Biochemist: The target is the periplasmic mercury ion-binding protein from Pseudomonadota: MKKLFAALALAAVAPAWAAMQTVTLSVPGMTCETCPITVKHALSKVDGVSKTEVSFEKRQAVVTFDDAKTSVQKLIKATEDAGYPSSVKH

The starting binder is a nanobody, numbered sequentially along its chain: QWQLVESGGGLVQAGGSLRLSCTASGFTSDRVFFGWYRQTAGNEREWVAFIDFDGITVYADSVKGRFTISRDNAKNTVYLQMNSLKPEDTAVYYCAAYDYDPTPPRPTPRYWGQGTPVTVSS

Computed backbone of the complex, before any changes:
């Protein structure tokens, strides 16, 4: 009777979907030649960010991150602190 | 004295490859960003790629997937590997450097090489 309960504990842990999120940030102040690398540098230094794609032409940054380590609000703060106010697109 | 010296430019057929080098002398800085720019006749200089001091890179959309910027900090050298070259890539290519400063106003490149011409024939 005691061996029947050990298998149920393993099925409850599948948080992989909750660990990775992608957000698109609008970065309208990214209007200069050095702006893209500065924005990417700032976002890439945030703990939990695994990928940052910056488009100068679209004035956007697409960020893949671990939502257990960081949040969209912290990403926006990072760009703001680097001089690039940003907001979520959608 | 701070100097940037480009090399590796030349004439190449469309679809070909070329590797540009830029050697910095007179300084080593842990906080220097390097970039490649290019300029065609009658047009303003445009940026091509940047690399930060941690190896993070950005590219202009027109060169993504074809060009690769890299750096060797021990040699104070920055490279631009140009693959799948097109006639539109014909330009004078400039190496540029600036000290990273996140405080507004935004930093602009402070040091420039003399340029190395690249011609891509069809």
């Amino acid at each position: 009777m005691k061996k029947l309960f050990a298998a149920l504990a393993l099925a409850a842990v599948a948080p992989a979907w909750a660990a990775m999120q992608t957000v698109t940030l609008s970065v309208p102040g990214m209007t200069c030649e050095t702006c893209p690398i500065t924005v990417k540098h700032a976002l890439s230094k945030v703990d939990g960010v695994s990928k940052t794609e910056v488009s100068f032409e679209k004035r956007q940054a697409v960020v893949t991150f671990d939502d257990a380590k960081t949040s969209v609000q912290k990403l926006i703060k990072a760009t703001e602190d680097a001089g690039y106010p940003s907001s979520v697109k959608h | 004295q701070w100097q940037l010296v480009e090399s590796g430019g030349g004439l190449v057929q469309a679809g070909g490859s070329l590797r540009l080098s830029c050697t910095a002398s007179g300084f080593t800085s842990d906080r220097v960003f390097f970039g490649w720019y290019r300029q065609t006749a009658g047009n303003e200089r445009e940026w091509v790629a940047f690399i930060d001091f941690d190896g993070i890179t950005v590219y202009a959309d027109s060169v993504k997937g074809r060009f690769t910027i890299s750096r060797d900090n021990a040699k104070n050298t920055v490279y631009l590997q140009m693959n799948s070259l097109k006639p539109e890539d014909t330009a004078v290519y400039y190496c540029a450097a600036y000290d990273y400063d996140p405080t507004p106003p935004r930093p602009t490149p402070r040091y420039w090489g003399q340029g190395t011409p690249v011609t891509v024939s069809s």

How does it sit?

Structural biologist: Mostly against a target helix. The binder's CDR2 covers target P36, I37, K40, H41, S44 and K45, helped by F33 of CDR1. CDR3 reaches target T34, H41 and Y84, and framework Y37 hydrogen-bonds to target E33. All structures and binding effects here are computed, not measured.

Biochemist: How does V58→D alter the way the binder recognises the target?

Structural biologist: Predicted recognition worsens greatly. This CDR2 valine rests against target P36, I37 and K40, and the variant has no reliable pose. In this parent, a charge may sit poorly beside the proline and isoleucine.

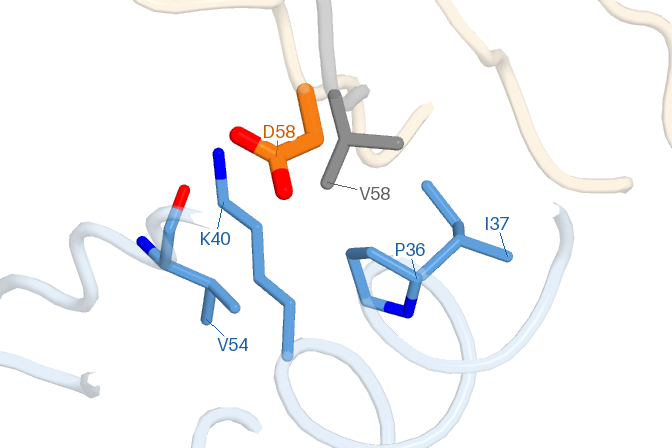
Binder V58→D, with the old side chain gray, the new one orange, and target P36, I37, K40 and V54 blue. Each close-up shows one of several predicted models, with close polar atoms joined by dashes; the discussion ignores those that don't recur across predictions.

Biochemist: Is F53→Q in CDR2 worth making?

Structural biologist: Probably not; binding is predicted to fall. The phenylalanine lies against target H41, and a flexible amide may replace that ring contact poorly. Where the glutamine ends up is uncertain.

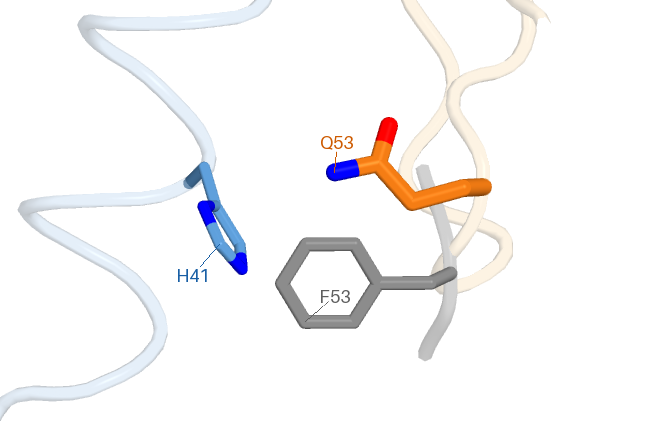
Binder F53→Q beside target H41.

Biochemist: With D54→G and Y98→E, is binding tightened or loosened?

Structural biologist: Loosened, by the prediction. In the parent, CDR2's D54 forms a salt bridge with target K45, and CDR3's Y98 touches target T34. The variant cannot be placed reliably, and either mutation could be responsible.

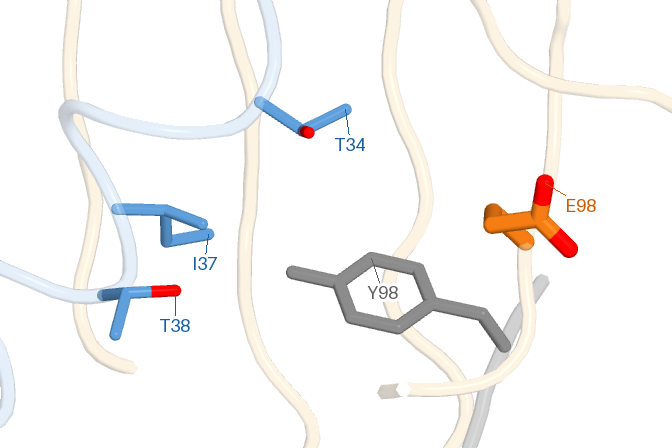
Binder Y98→E with target T34, I37 and T38.

Biochemist: What happens if we go with I56→F and T57→S in CDR2?

Structural biologist: Predicted binding gets much weaker, with no dependable pose. Binder I56 fits against target K40 and S44, where a ring may be too bulky. Binder T57 bonds to that lysine through the backbone, which serine could also do, but the two effects aren't separated.

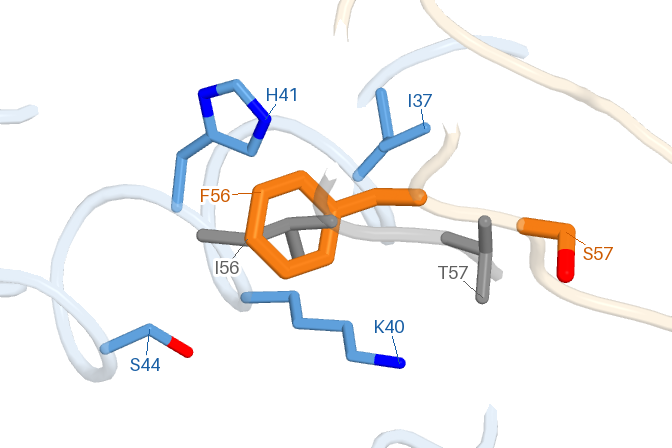
Binder I56→F and T57→S with target I37, K40, H41 and S44.

Biochemist: How does P102→W in CDR3 alter recognition?

Structural biologist: It is predicted to worsen. The proline only grazes target A82 and the variant's placement is uncertain, so contacts don't explain this. Proline may help shape the loop.

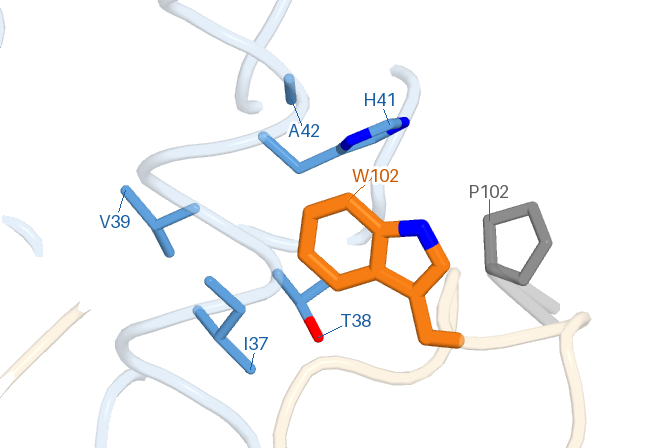
Binder P102→W, laid onto the parent's pose, with target I37, T38 and H41.

Biochemist: Would F53→P be worthwhile?

Structural biologist: Probably not; weaker binding is expected, and no clear pose emerges. Like glutamine, proline removes the CDR2 ring that meets target H41, which suggests the ring is useful.

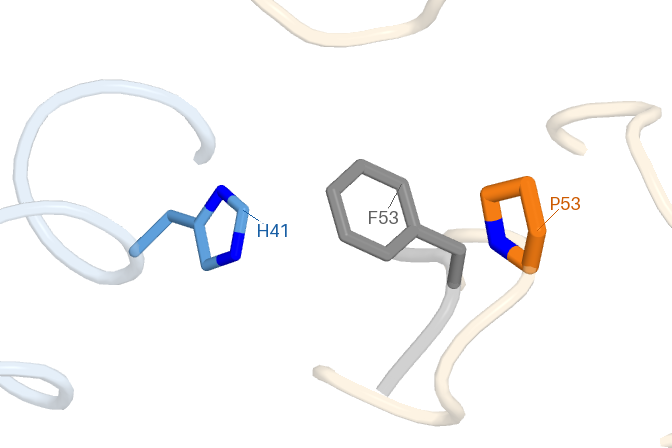
Binder F53→P beside target H41.

Biochemist: Does D52→N tighten or loosen binding?

Structural biologist: It loosens it greatly in the prediction. This CDR2 aspartate touches target I37 and hydrogen-bonds to target H41. Asparagine is similar in size but neutral, so the carboxylate probably matters, though there is no trustworthy pose to show how.

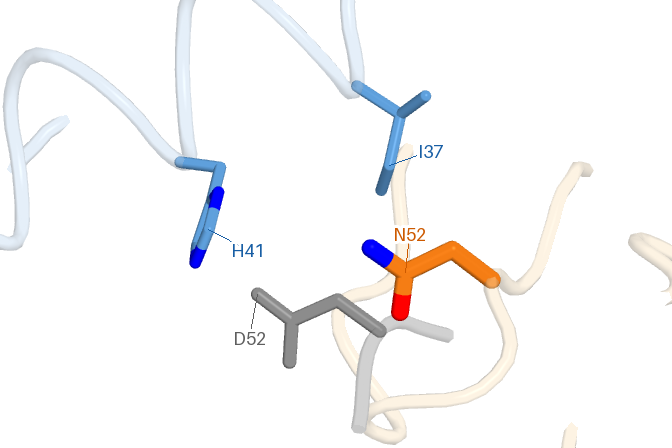
Binder D52→N with target I37 and H41.

Biochemist: What happens with I56→D?

Structural biologist: Computed binding gets much weaker, and the pose is unresolved. An acid might seem to suit target K40, but this CDR2 position may need a nonpolar side chain of the right shape against the lysine's hydrocarbon stem.

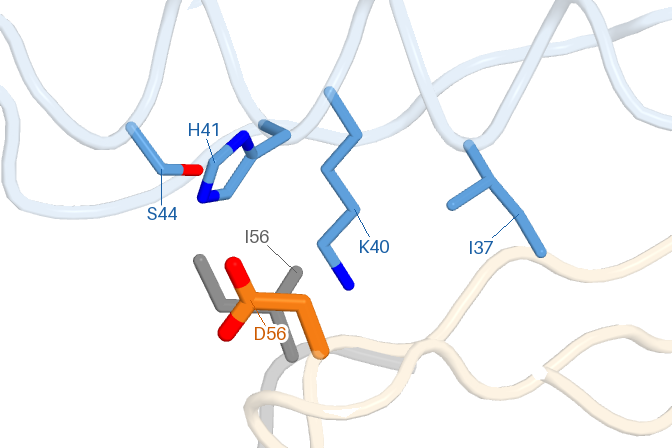
Binder I56→D with target I37, K40, H41 and S44.

Biochemist: How do D54→Y and Y100→L change recognition?

Structural biologist: Predicted recognition worsens sharply. The binder gives up the CDR2 charge paired with target K45 and the CDR3 ring against target H41. With both changed and no settled pose, I can't divide the blame.

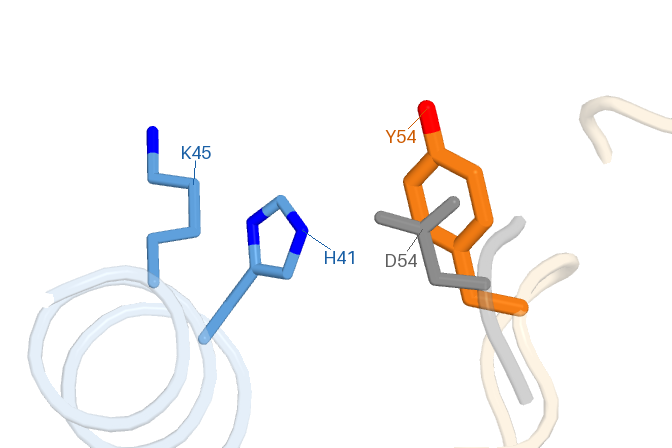
Binder D54→Y with target H41 and K45.

Biochemist: Are V58→I and P102→E worth it?

Structural biologist: Not for binding; little change is expected. The CDR2 isoleucine keeps valine's contacts and adds target V54, while the CDR3 glutamate finds no steady partner. Other contacts around target E33 come and go. The starting design remains the parent.

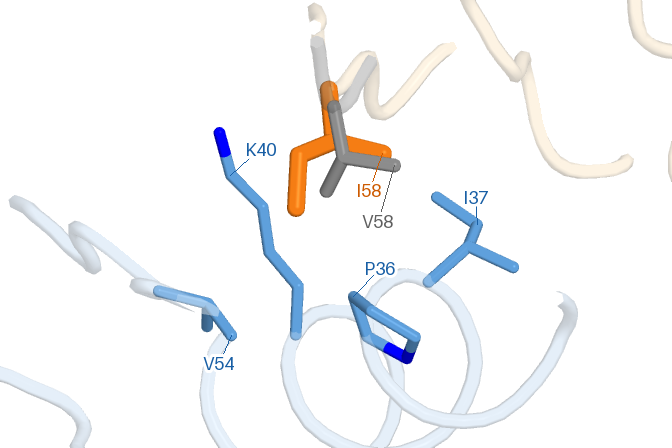
Binder V58→I with target P36, I37, K40 and V54.

Biochemist: With F33→L and P107→Y, is binding tightened or loosened?

Structural biologist: Greatly tightened, by the prediction, so this becomes the parent. In CDR1, phenylalanine touched target I37 and H41, whereas leucine meets T34 and I37. In CDR3, tyrosine lies against target T34, replacing a backbone hydrogen bond. The pose shifts: binder D54 and I56 gain contact with target H41, and binder Y100 loses it. CDR2 may now fit the helix better, but neither mutation alone can be credited.

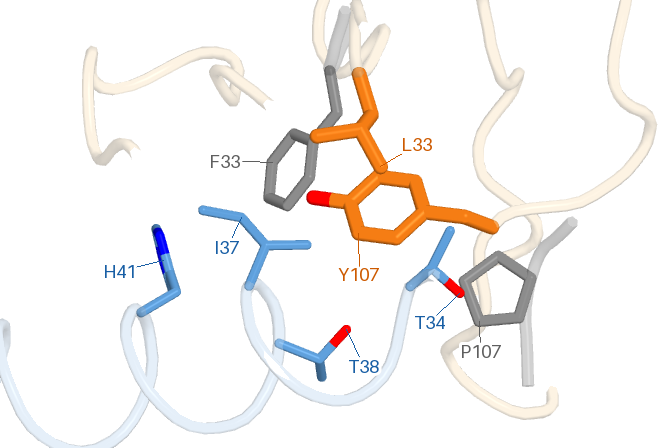
Binder F33→L and P107→Y with target T34, I37, T38 and H41.

Biochemist: What happens if we add Y98→L and Y107→R?

Structural biologist: Predicted binding gets much weaker. Both CDR3 tyrosines rest on target T34. Leucine keeps that contact, but arginine only brushes it, and binder L33 loses it too. The rings may enclose the threonine better than their replacements.

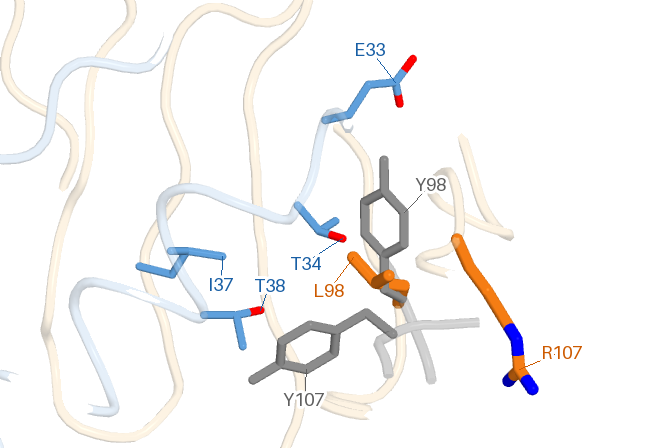
Binder Y98→L and Y107→R with target E33, T34, I37 and T38.

Biochemist: How do F53→L and T57→I in CDR2 alter recognition?

Structural biologist: It worsens greatly in the model. Isoleucine preserves the backbone hydrogen bond to target K40, but leucine loses the ring's contact with target H41. Binder R110 also loses a salt bridge to target E33. That fits a preference for phenylalanine, although either mutation could contribute.

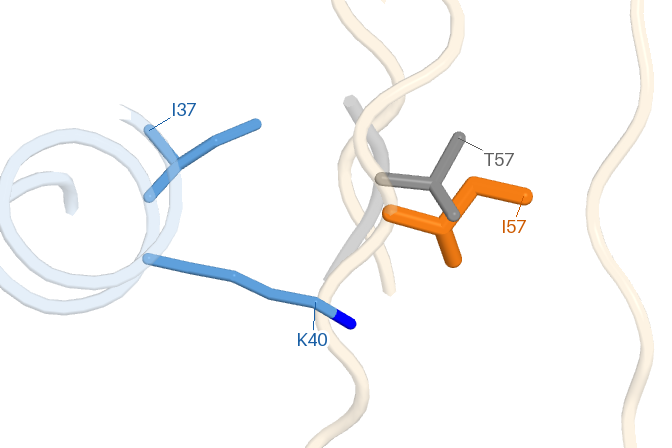
Binder T57→I with target I37 and K40.

Biochemist: Is it worth trying D54→S with I56→M?

Structural biologist: Probably not; a large fall in binding is predicted. Within CDR2, methionine keeps isoleucine's contacts with target I37, K40 and H41, while serine loses the bridge to target K45 and scarcely reaches H41. Binder L33 and F53 lose their helix contacts too. The missing charge is a plausible cause, but isn't isolated.

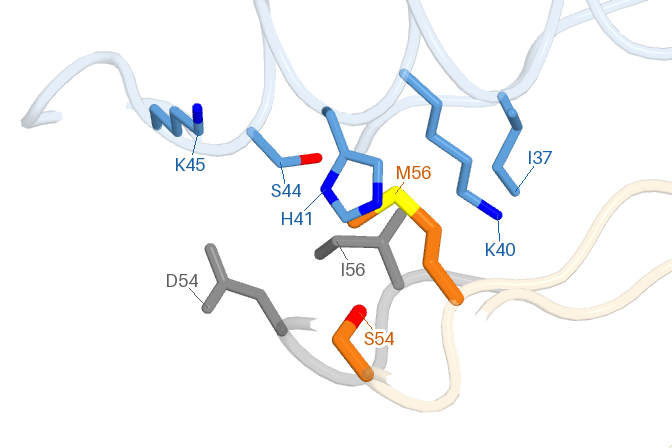
Binder D54→S and I56→M with target I37, K40, H41 and K45.

Biochemist: Does L33→N tighten or loosen things?

Structural biologist: Modelled binding loosens greatly. The CDR1 leucine covers target T34 and I37, whereas asparagine holds neither. The pose shifts, and binder Y37 loses its hydrogen bond to target E33. A polar amide seems a poor match for the methyl groups on this patch.

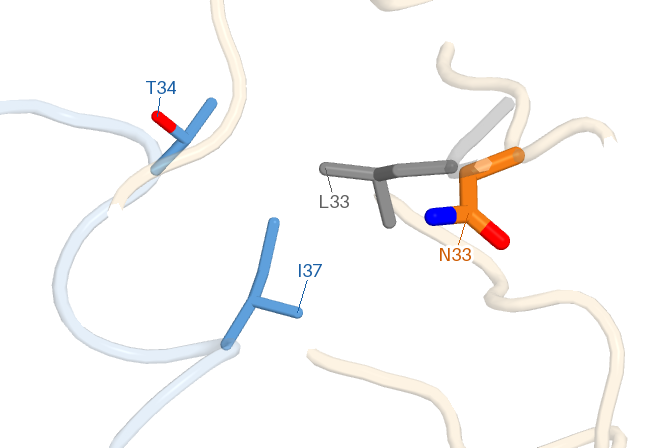
Binder L33→N with target T34 and I37.

Biochemist: What happens with F53→H and Y98→Q?

Structural biologist: Binding is predicted to get much weaker. The CDR2 histidine doesn't keep phenylalanine's contact with target H41, and the CDR3 glutamine hardly reaches target T34, which binder Y107 also leaves. Binder R106 gains contacts with target C32 and Y84, apparently too little to compensate.

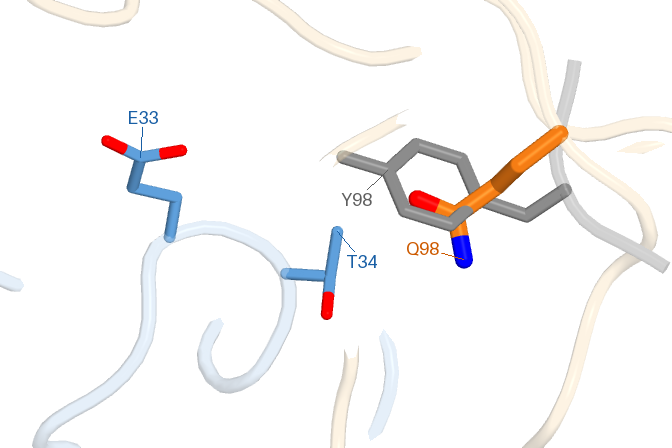
Binder Y98→Q with target E33 and T34.

Biochemist: How does V58→D alter recognition in the current parent?

Structural biologist: Predicted recognition improves, and the mutation is kept. Aspartate gives up valine's contacts with target P36 and I37, but stays against K40 and forms a salt bridge with it. Binder D54 also gains a hydrogen bond to target H41. The same mutation was strongly unfavourable in the starting design, so the shifted pose may be what lets CDR2 use this charge.

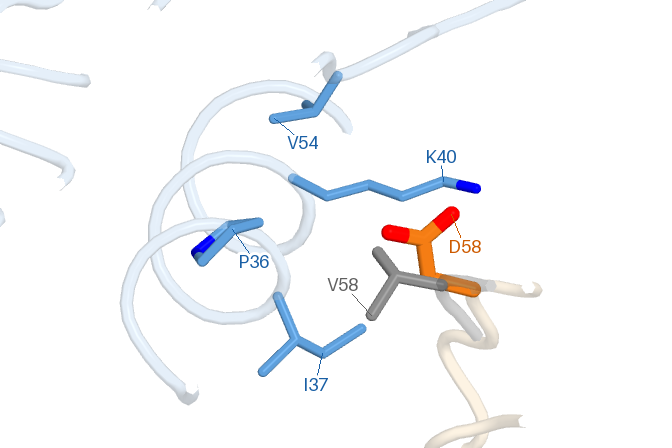
Binder V58→D with target P36, I37, K40 and V54.

Biochemist: Which design is best overall?

Structural biologist: The one carrying F33→L, V58→D and P107→Y. Its interface is confidently modelled, and its predicted binding is far better than the starting design's: QWQLVESGGGLVQAGGSLRLSCTASGFTSDRVLFGWYRQTAGNEREWVAFIDFDGITDYADSVKGRFTISRDNAKNTVYLQMNSLKPEDTAVYYCAAYDYDPTPPRYTPRYWGQGTPVTVSS

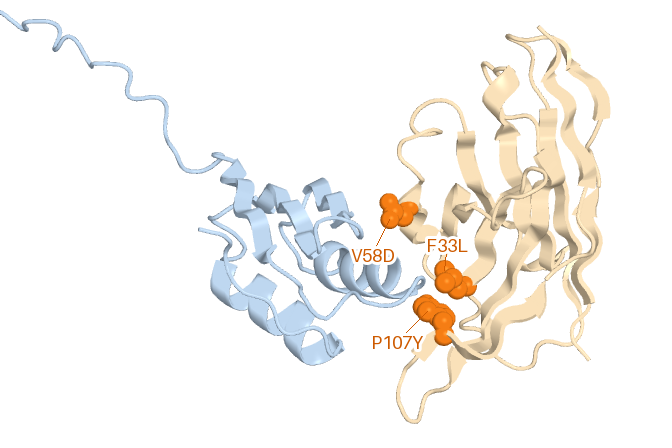
The final complex, with the target pale blue, the binder pale orange, and binder L33, D58 and Y107 as orange spheres.

Biochemist: So what does this target want from a binder?

Structural biologist: The predictions favour a nonpolar centre ringed by complementary charges. Binder L33 and F50 cover target T34 and I37, with binder Y98 and Y107 also against the threonine. Target H41 takes hydrogen bonds from binder D52 and D54, and nonpolar contact from binder F53 and I56. Around them, binder D54 and D58 pair with target K45 and K40, and binder K64 and R110 with target E53 and E33. Binder Y37 and Y98 hydrogen-bond to target E33, and binder T57 makes a backbone bond to target K40.

On the binder, the predictions argue against neutralising D52, replacing F53, or putting an amide at 33 or an acid at 56. They also favour keeping D54 and Y98, though only paired mutations support that. An acid at 58 is favoured only with L33 and Y107 in place, so a rejected mutation can deserve another look once the pose moves.